# Designing a minibinder for a Shimia chalcone isomerase family protein

The target, a chalcone isomerase family protein from Shimia (possibly one domain of it): MRTKLADTARITALSGLLLLSLLLTGARADVARTGLSNPERLGSVTVRYLGIAIYDAELFTSGGTDFRWQAPMALRLTYRRGFSADQLTDATMTEITRMNGESASDAKLRADLATCYRDVKKGDEITATSQGSNAVSLWLNNRKVCTLNSAGIQKRFFGIWLAPESRMARLSPQLKGK

The starting binder: MNIDELRELKDKIQEKYAEKNGDLFFEDAIVIAASLIDTVANGGELDEDDMELVEKMMELVEQ

A model of the two together, with the target as the first chain:
């Protein structure tokens, strides 16, 4: 008399493993849909004001390779409260200008962002995905809203979170998996 | 908290912003206050985190 007890134990373990698999596929599938090949998360942070969470940020690279400018990457922002498209446009341009100085391309970039951004609510996700230096695609809840095409736009846009001059410089190592 | 009280809070934050020569800490507070006003103006309710932000920003302007 043997073998029936082993079959019952295997069924129970299998159920737990299936639930874990379902949780892991959502985030990678969402970022993969934005065009980043084999996305792996390097790190995540919660951005706070007065101790209150404003949004979460997650950095992805292809295959989990170390962060490097000009390489493929994606940043996924999950909002903890709402902001208008105008607020997102103004905040983005303010940070880019503060970090890089004024540029002849700023008026066009602002106009492009104003057509790209939508109002966000609590729980909405904006993903910025870039394959290299000169383009960033923007996605709202897995739907593409635009592509920013400009020389060096990857560094100017992702620099808001990842550059050493960033207001986020203390959080940038955590985003990069350090 | 009603929309008129939120607008008054935002006005006080803008005064602090000017007094602090455009300090980014107060610039962020202006953006958040505007977002809270928009929530109420669109018929939304402030959740617990929103109310904590309001309380902390009220303390900020009372200094």

Every structure and every effect on binding described here comes from computation, not from experiment.

## Helix 2 and its flanking contacts

Step 1. What does S35Y + D47E, in the binder's helix 2 and the following loop, do to the starting design?

Result: Predicted binding is greatly reduced, and the starting design remains the reference. Binder S35 lies against target F83 and hydrogen bonds to target R81 and the G82 backbone, while binder D47 forms a salt bridge with target K122. The variant cannot be placed reliably, so its contacts are unknown. Tyrosine may be too bulky for the serine's space, though the longer acid at 47 could also contribute.

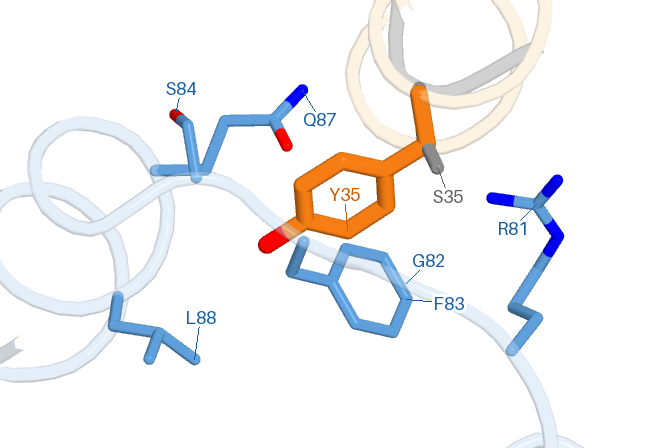
S35Y near target R81, G82, F83 and Q87, with the variant laid onto the earlier pose, the old side chain gray, the new one orange and target residues blue. Only one of the repeated predictions is pictured each time, with dashes for its possible hydrogen bonds; the discussion ignores those that don't recur across predictions.

Step 2. How does the binder respond to A34V + L60Y, in helices 2 and 3?

Result: Predicted binding is essentially unchanged, and neither edit is kept. Valine at 34 rests against target Q87, which alanine only grazed. Tyrosine at 60 makes no consistent contact, where leucine brushed target Y49. Elsewhere, binder L53 gains contact with target Y49 and binder L24 leaves target R98. Both edited positions appear peripheral.

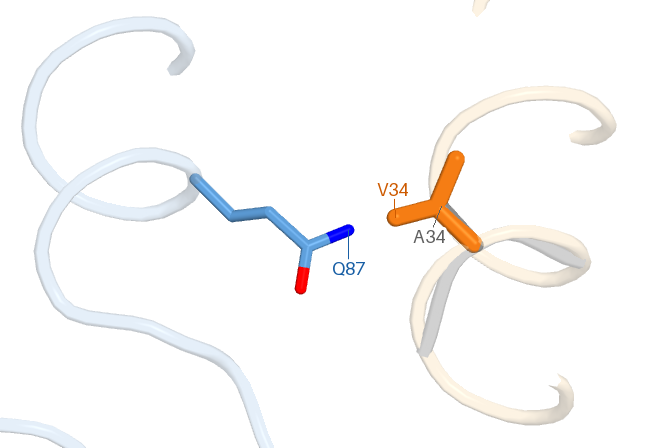
A34V beside target Q87.

Step 3. What happens with two smaller side chains in helix 2, F25L + L36A?

Result: Computed binding goes down sharply, so the reference stands. Binder F25 lies against target Y49 and L50, with a backbone hydrogen bond to Y49. Leucine keeps only a faint touch on L50, and alanine at 36 gives up most of the contact with target R81. The salt bridge from binder D47 to target K122 also goes. Leucine has the same backbone groups as phenylalanine, so the ring may be what holds this segment in position to bond.

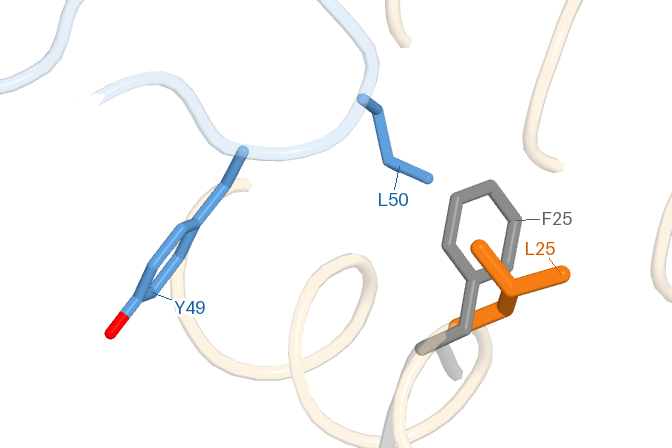
F25L with target Y49 and L50.

Step 4. What about D28Y + V31N, a turn apart on helix 2?

Result: The modelled interaction gets much weaker, and the pair is dropped. Tyrosine at 28 still contacts target Y49 and adds a hydrogen bond to target E95, but merely leans on target R167, with which aspartate formed a salt bridge. Asparagine at 31 loses valine's close fit to target F83 and its backbone hydrogen bond to target Q87. New hydrogen bonds from binder E27 to target T94 and binder D38 to target Q87 apparently cannot compensate.

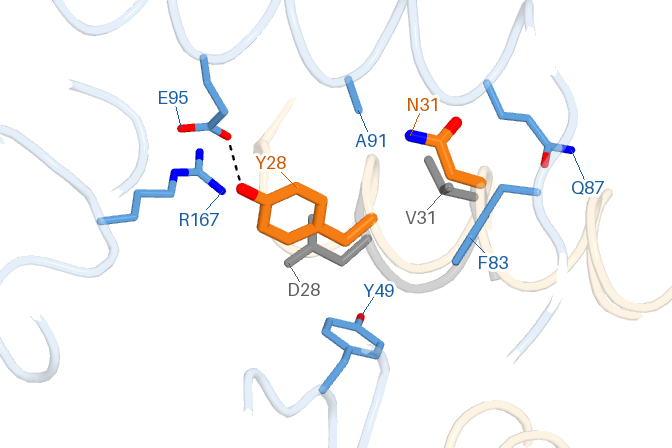
D28Y + V31N among target Y49, F83, Q87, E95 and R167.

## Positions near the target's arginines

Step 5. Does T39S + E52R, which reverses a charge on helix 3, make a difference?

Result: Computed binding stays about level, and the reference is retained. Serine at 39 hydrogen bonds to target R81 just as threonine does. Binder R52 lies along target I52 as the glutamate did, which suggests that this contact uses the side chain's carbon stem and depends little on its charge.

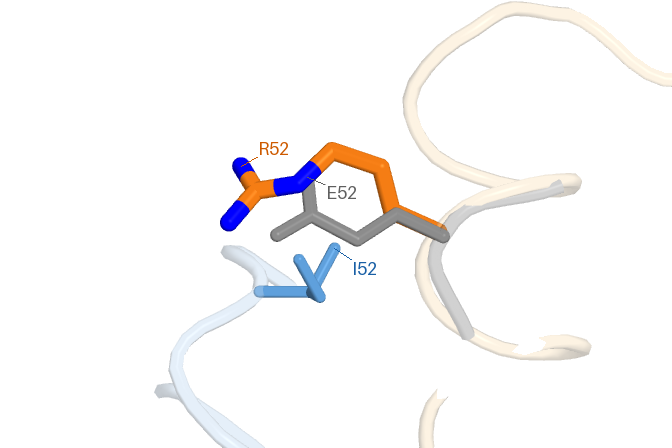
E52R next to target I52.

Step 6. How does L24W + M57V, in helices 2 and 3, fare?

Result: There is a large reduction in predicted binding, and both edits are discarded. Binder L24 contacts target R98 and R167, whereas tryptophan keeps only R167. Valine at 57 skims target Y49 and L50, replacing a methionine that only skimmed L50, and binder A29 gains a backbone hydrogen bond to target Y49. These modest shifts do not explain so large a drop.

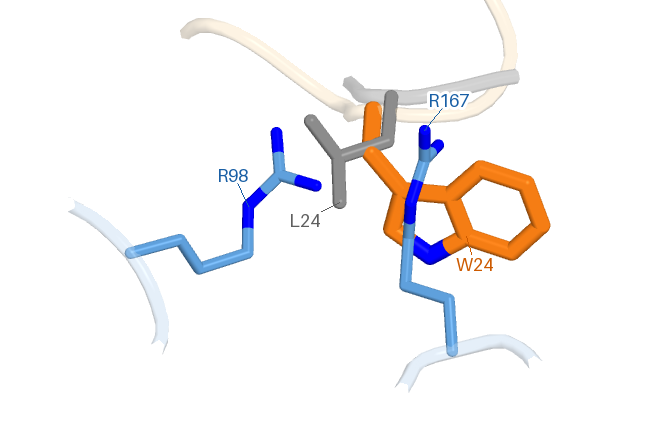
L24W with target R98 and R167.

Step 7. What follows from L24P + S35A, both in helix 2?

Result: Predicted binding is improved, and this variant becomes the reference. Proline at 24 contacts target R167 but not R98. Alanine at 35 stays against target F83 while giving up serine's hydrogen bonds to target R81 and G82. Binder D38 gains a hydrogen bond to target Q87, binder V31 loses its backbone bond to that residue, and binder L36 eases away from target R81.

The serine's hydrogen bonds are evidently dispensable in this pairing. Alanine favors helices and suits an aromatic neighbor, and proline may steady the early part of the helix, but their contributions cannot be separated.

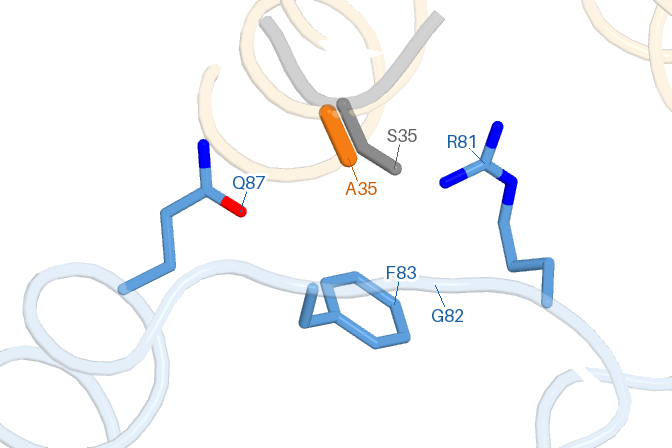
S35A near target R81, G82, F83 and Q87.

Step 8. On this reference, what does F25L + D50Q do?

Result: The modelled interaction becomes far weaker, and neither edit goes forward. No dependable pose emerges. The edits remove the ring that sits against target Y49 and L50, and the charge with which binder D50 forms a salt bridge to target R81. F25L has again accompanied a large loss, which casts suspicion on it without clearing D50Q.

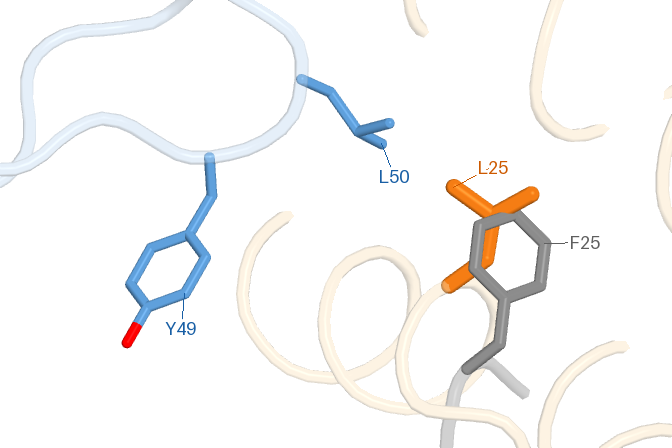
F25L beside target Y49 and L50.

## The middle of helix 2

Step 9. What comes of adding nonpolar bulk with V31L + D38I?

Result: Predicted binding hardly moves, so the reference stays. Leucine at 31 keeps the contact with target F83 and adds target Q87, including a backbone hydrogen bond. Isoleucine at 38 cannot make aspartate's hydrogen bond to Q87 and only grazes it and target S84. Binder E27 also comes near the like-charged target E95. Gains and losses may cancel.

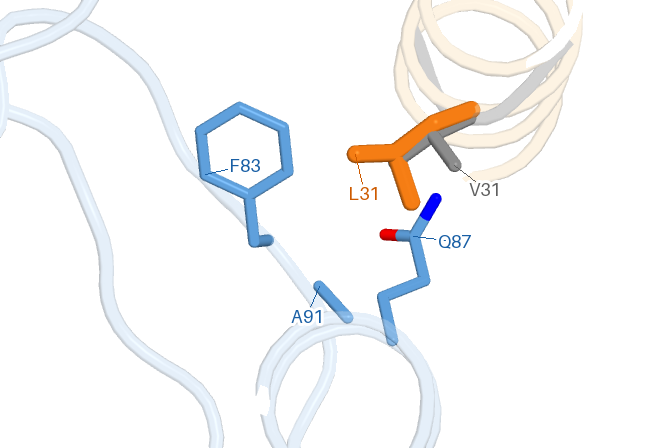
V31L with target F83, Q87 and A91.

Step 10. And what is the effect of A29G + V31T?

Result: Computed binding goes up, and the new reference carries these edits along with L24P + S35A. Alanine at 29 rested against target Y49, while glycine makes a backbone hydrogen bond to it. Threonine, shaped much like valine, keeps target F83 and adds Q87. Binder I32 and L53 now reach target I54, and binder M57 settles against target Y49.

Removing a methyl group may let both helices sit closer to this patch. However, alanine made the same backbone bond in step 6, and the threonine may share the credit.

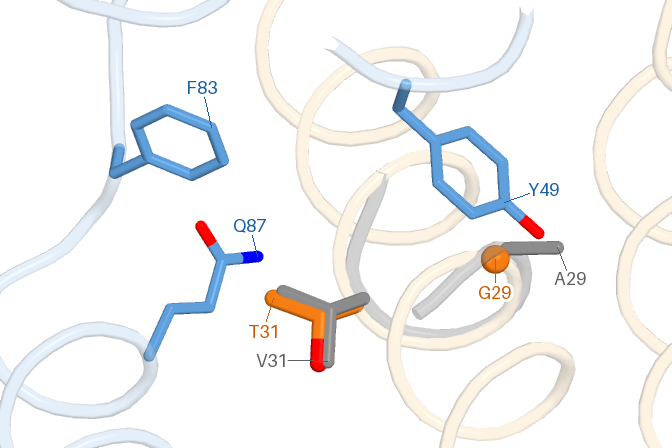
A29G + V31T with target Y49, F83 and Q87.

## Around target Y49 and L50

Step 11. What do two arginines, F25R + D47R, do to the binder?

Result: Predicted binding is heavily reduced, and the reference is unchanged. The binder adopts a different pose, in which R25 has lost target Y49 and scarcely reaches target L50. Binder R47 has no salt bridge to target K122 and instead brushes the regions around target F83 and D119. Arginine is probably a poor substitute for a ring on a nonpolar patch, and it would be expected to repel a lysine.

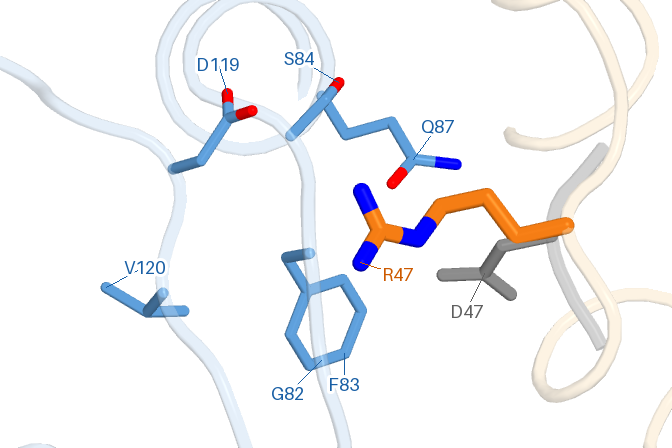
D47R near target G82, F83, S84, Q87, D119 and V120, with the old binder laid onto the new pose.

Step 12. How does F25W + E27S, early in helix 2, compare?

Result: Computed binding goes down, and the pair is set aside. Tryptophan preserves phenylalanine's contacts with target Y49 and L50, including the backbone hydrogen bond. In this reference, binder E27 forms a salt bridge with target R98, whereas serine only grazes target T94. The missing charge pair is the more visible explanation, though the larger ring may also carry a cost.

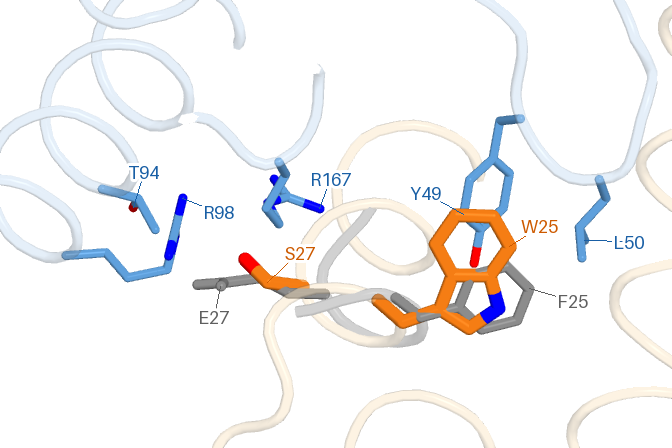
F25W + E27S among target Y49, L50, T94, R98 and R167.

Step 13. What happens with P24M + L53Y, one edit in each contacting helix?

Result: The modelled interaction gets weaker, and the reference holds. Methionine contacts target R98 and R167, as proline does in the current reference. Tyrosine at 53 trades leucine's contacts with target I52 and I54 for Y49 and L50. Binder K56 and L60 gain contacts with target L50, but binder I32 leaves target I54 and binder D38 loses its bond to target Q87. The ring may shift the helices off the isoleucines, and losing proline's rigidity could also matter.

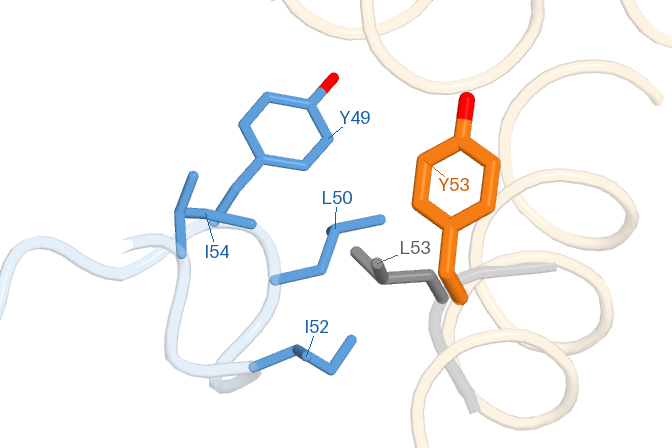
L53Y with target Y49, L50, I52 and I54.

Step 14. What does L36N + K56R change?

Result: Predicted binding is about the same, and the edits are not adopted. Asparagine at 36 hydrogen bonds to target R81, which leucine hardly reached. Arginine at 56 keeps lysine's contact with target L50, bonds to its backbone and adds target I52. Meanwhile, binder T39 and D38 lose their hydrogen bonds to target R81 and Q87, respectively. Polar contacts seem to be exchanged without net benefit.

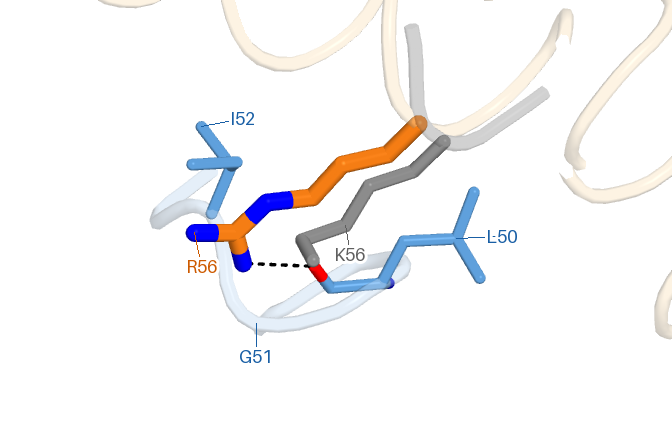
K56R beside target L50, G51 and I52.

Step 15. How does the binder take two larger aromatic side chains, F25W + M57Y?

Result: Computed binding falls steeply, and neither edit is kept. Binder F25 and M57 both contact target Y49 and L50, but their replacements keep only L50. The backbone hydrogen bonds from binder positions 25 and 29 to target Y49 vanish, as do the contacts of binder I32 and L53 with target I54. Tryptophan retained Y49 in step 12, so crowding by the tyrosine, or by both rings together, is a plausible cause.

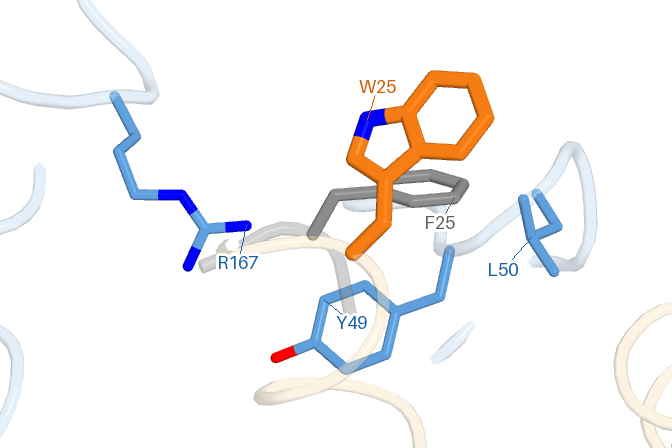
F25W near target Y49, L50 and R167.

## What this target wants from a binder

The best design is the reference from step 10, carrying L24P + A29G + V31T + S35A. Its predicted binding is greatly improved over the start, and its interface is modelled with confidence.

Its sequence: MNIDELRELKDKIQEKYAEKNGDPFFEDGITIAAALIDTVANGGELDEDDMELVEKMMELVEQ

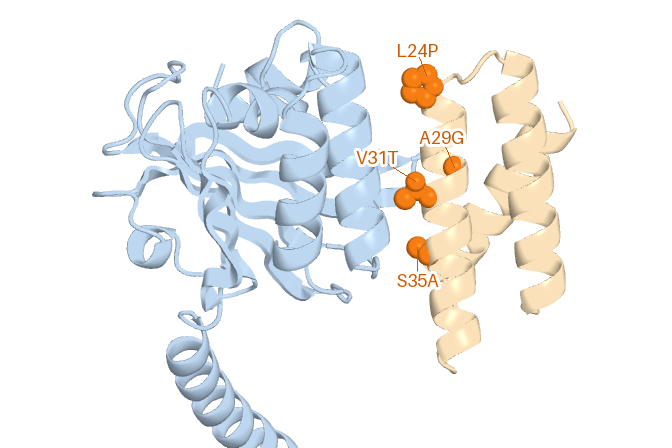
The final complex, with the target pale blue, the binder pale orange and the side chains that differ from the start as orange spheres.

The predictions favor a close fit around target Y49, L50, I52 and I54, supplied by binder F25, G29 and the nonpolar I32, L53 and M57. Every variant that replaces F25 has reduced predicted binding, as do those with tyrosine at 53 or 57. Facing target F83 and Q87, the favored residues are a small alanine at binder position 35 and threonine at 31, where valine and leucine also appear acceptable. Compact proline is preferred at 24, beside target R98 and R167.

Around this core, the predictions favor keeping the binder's acids opposite the target's positive charges: E27 with R98, D28 with R167, D47 with K122 and D50 with R81. Binder positions 34, 38, 39, 52, 56 and 60 look more tolerant. They argue against bulky rings at 24, 28 and 35, against removing those acids, and against expecting an extra hydrogen bond to help by itself. Because all edits come in pairs, each preference for a single position remains an inference.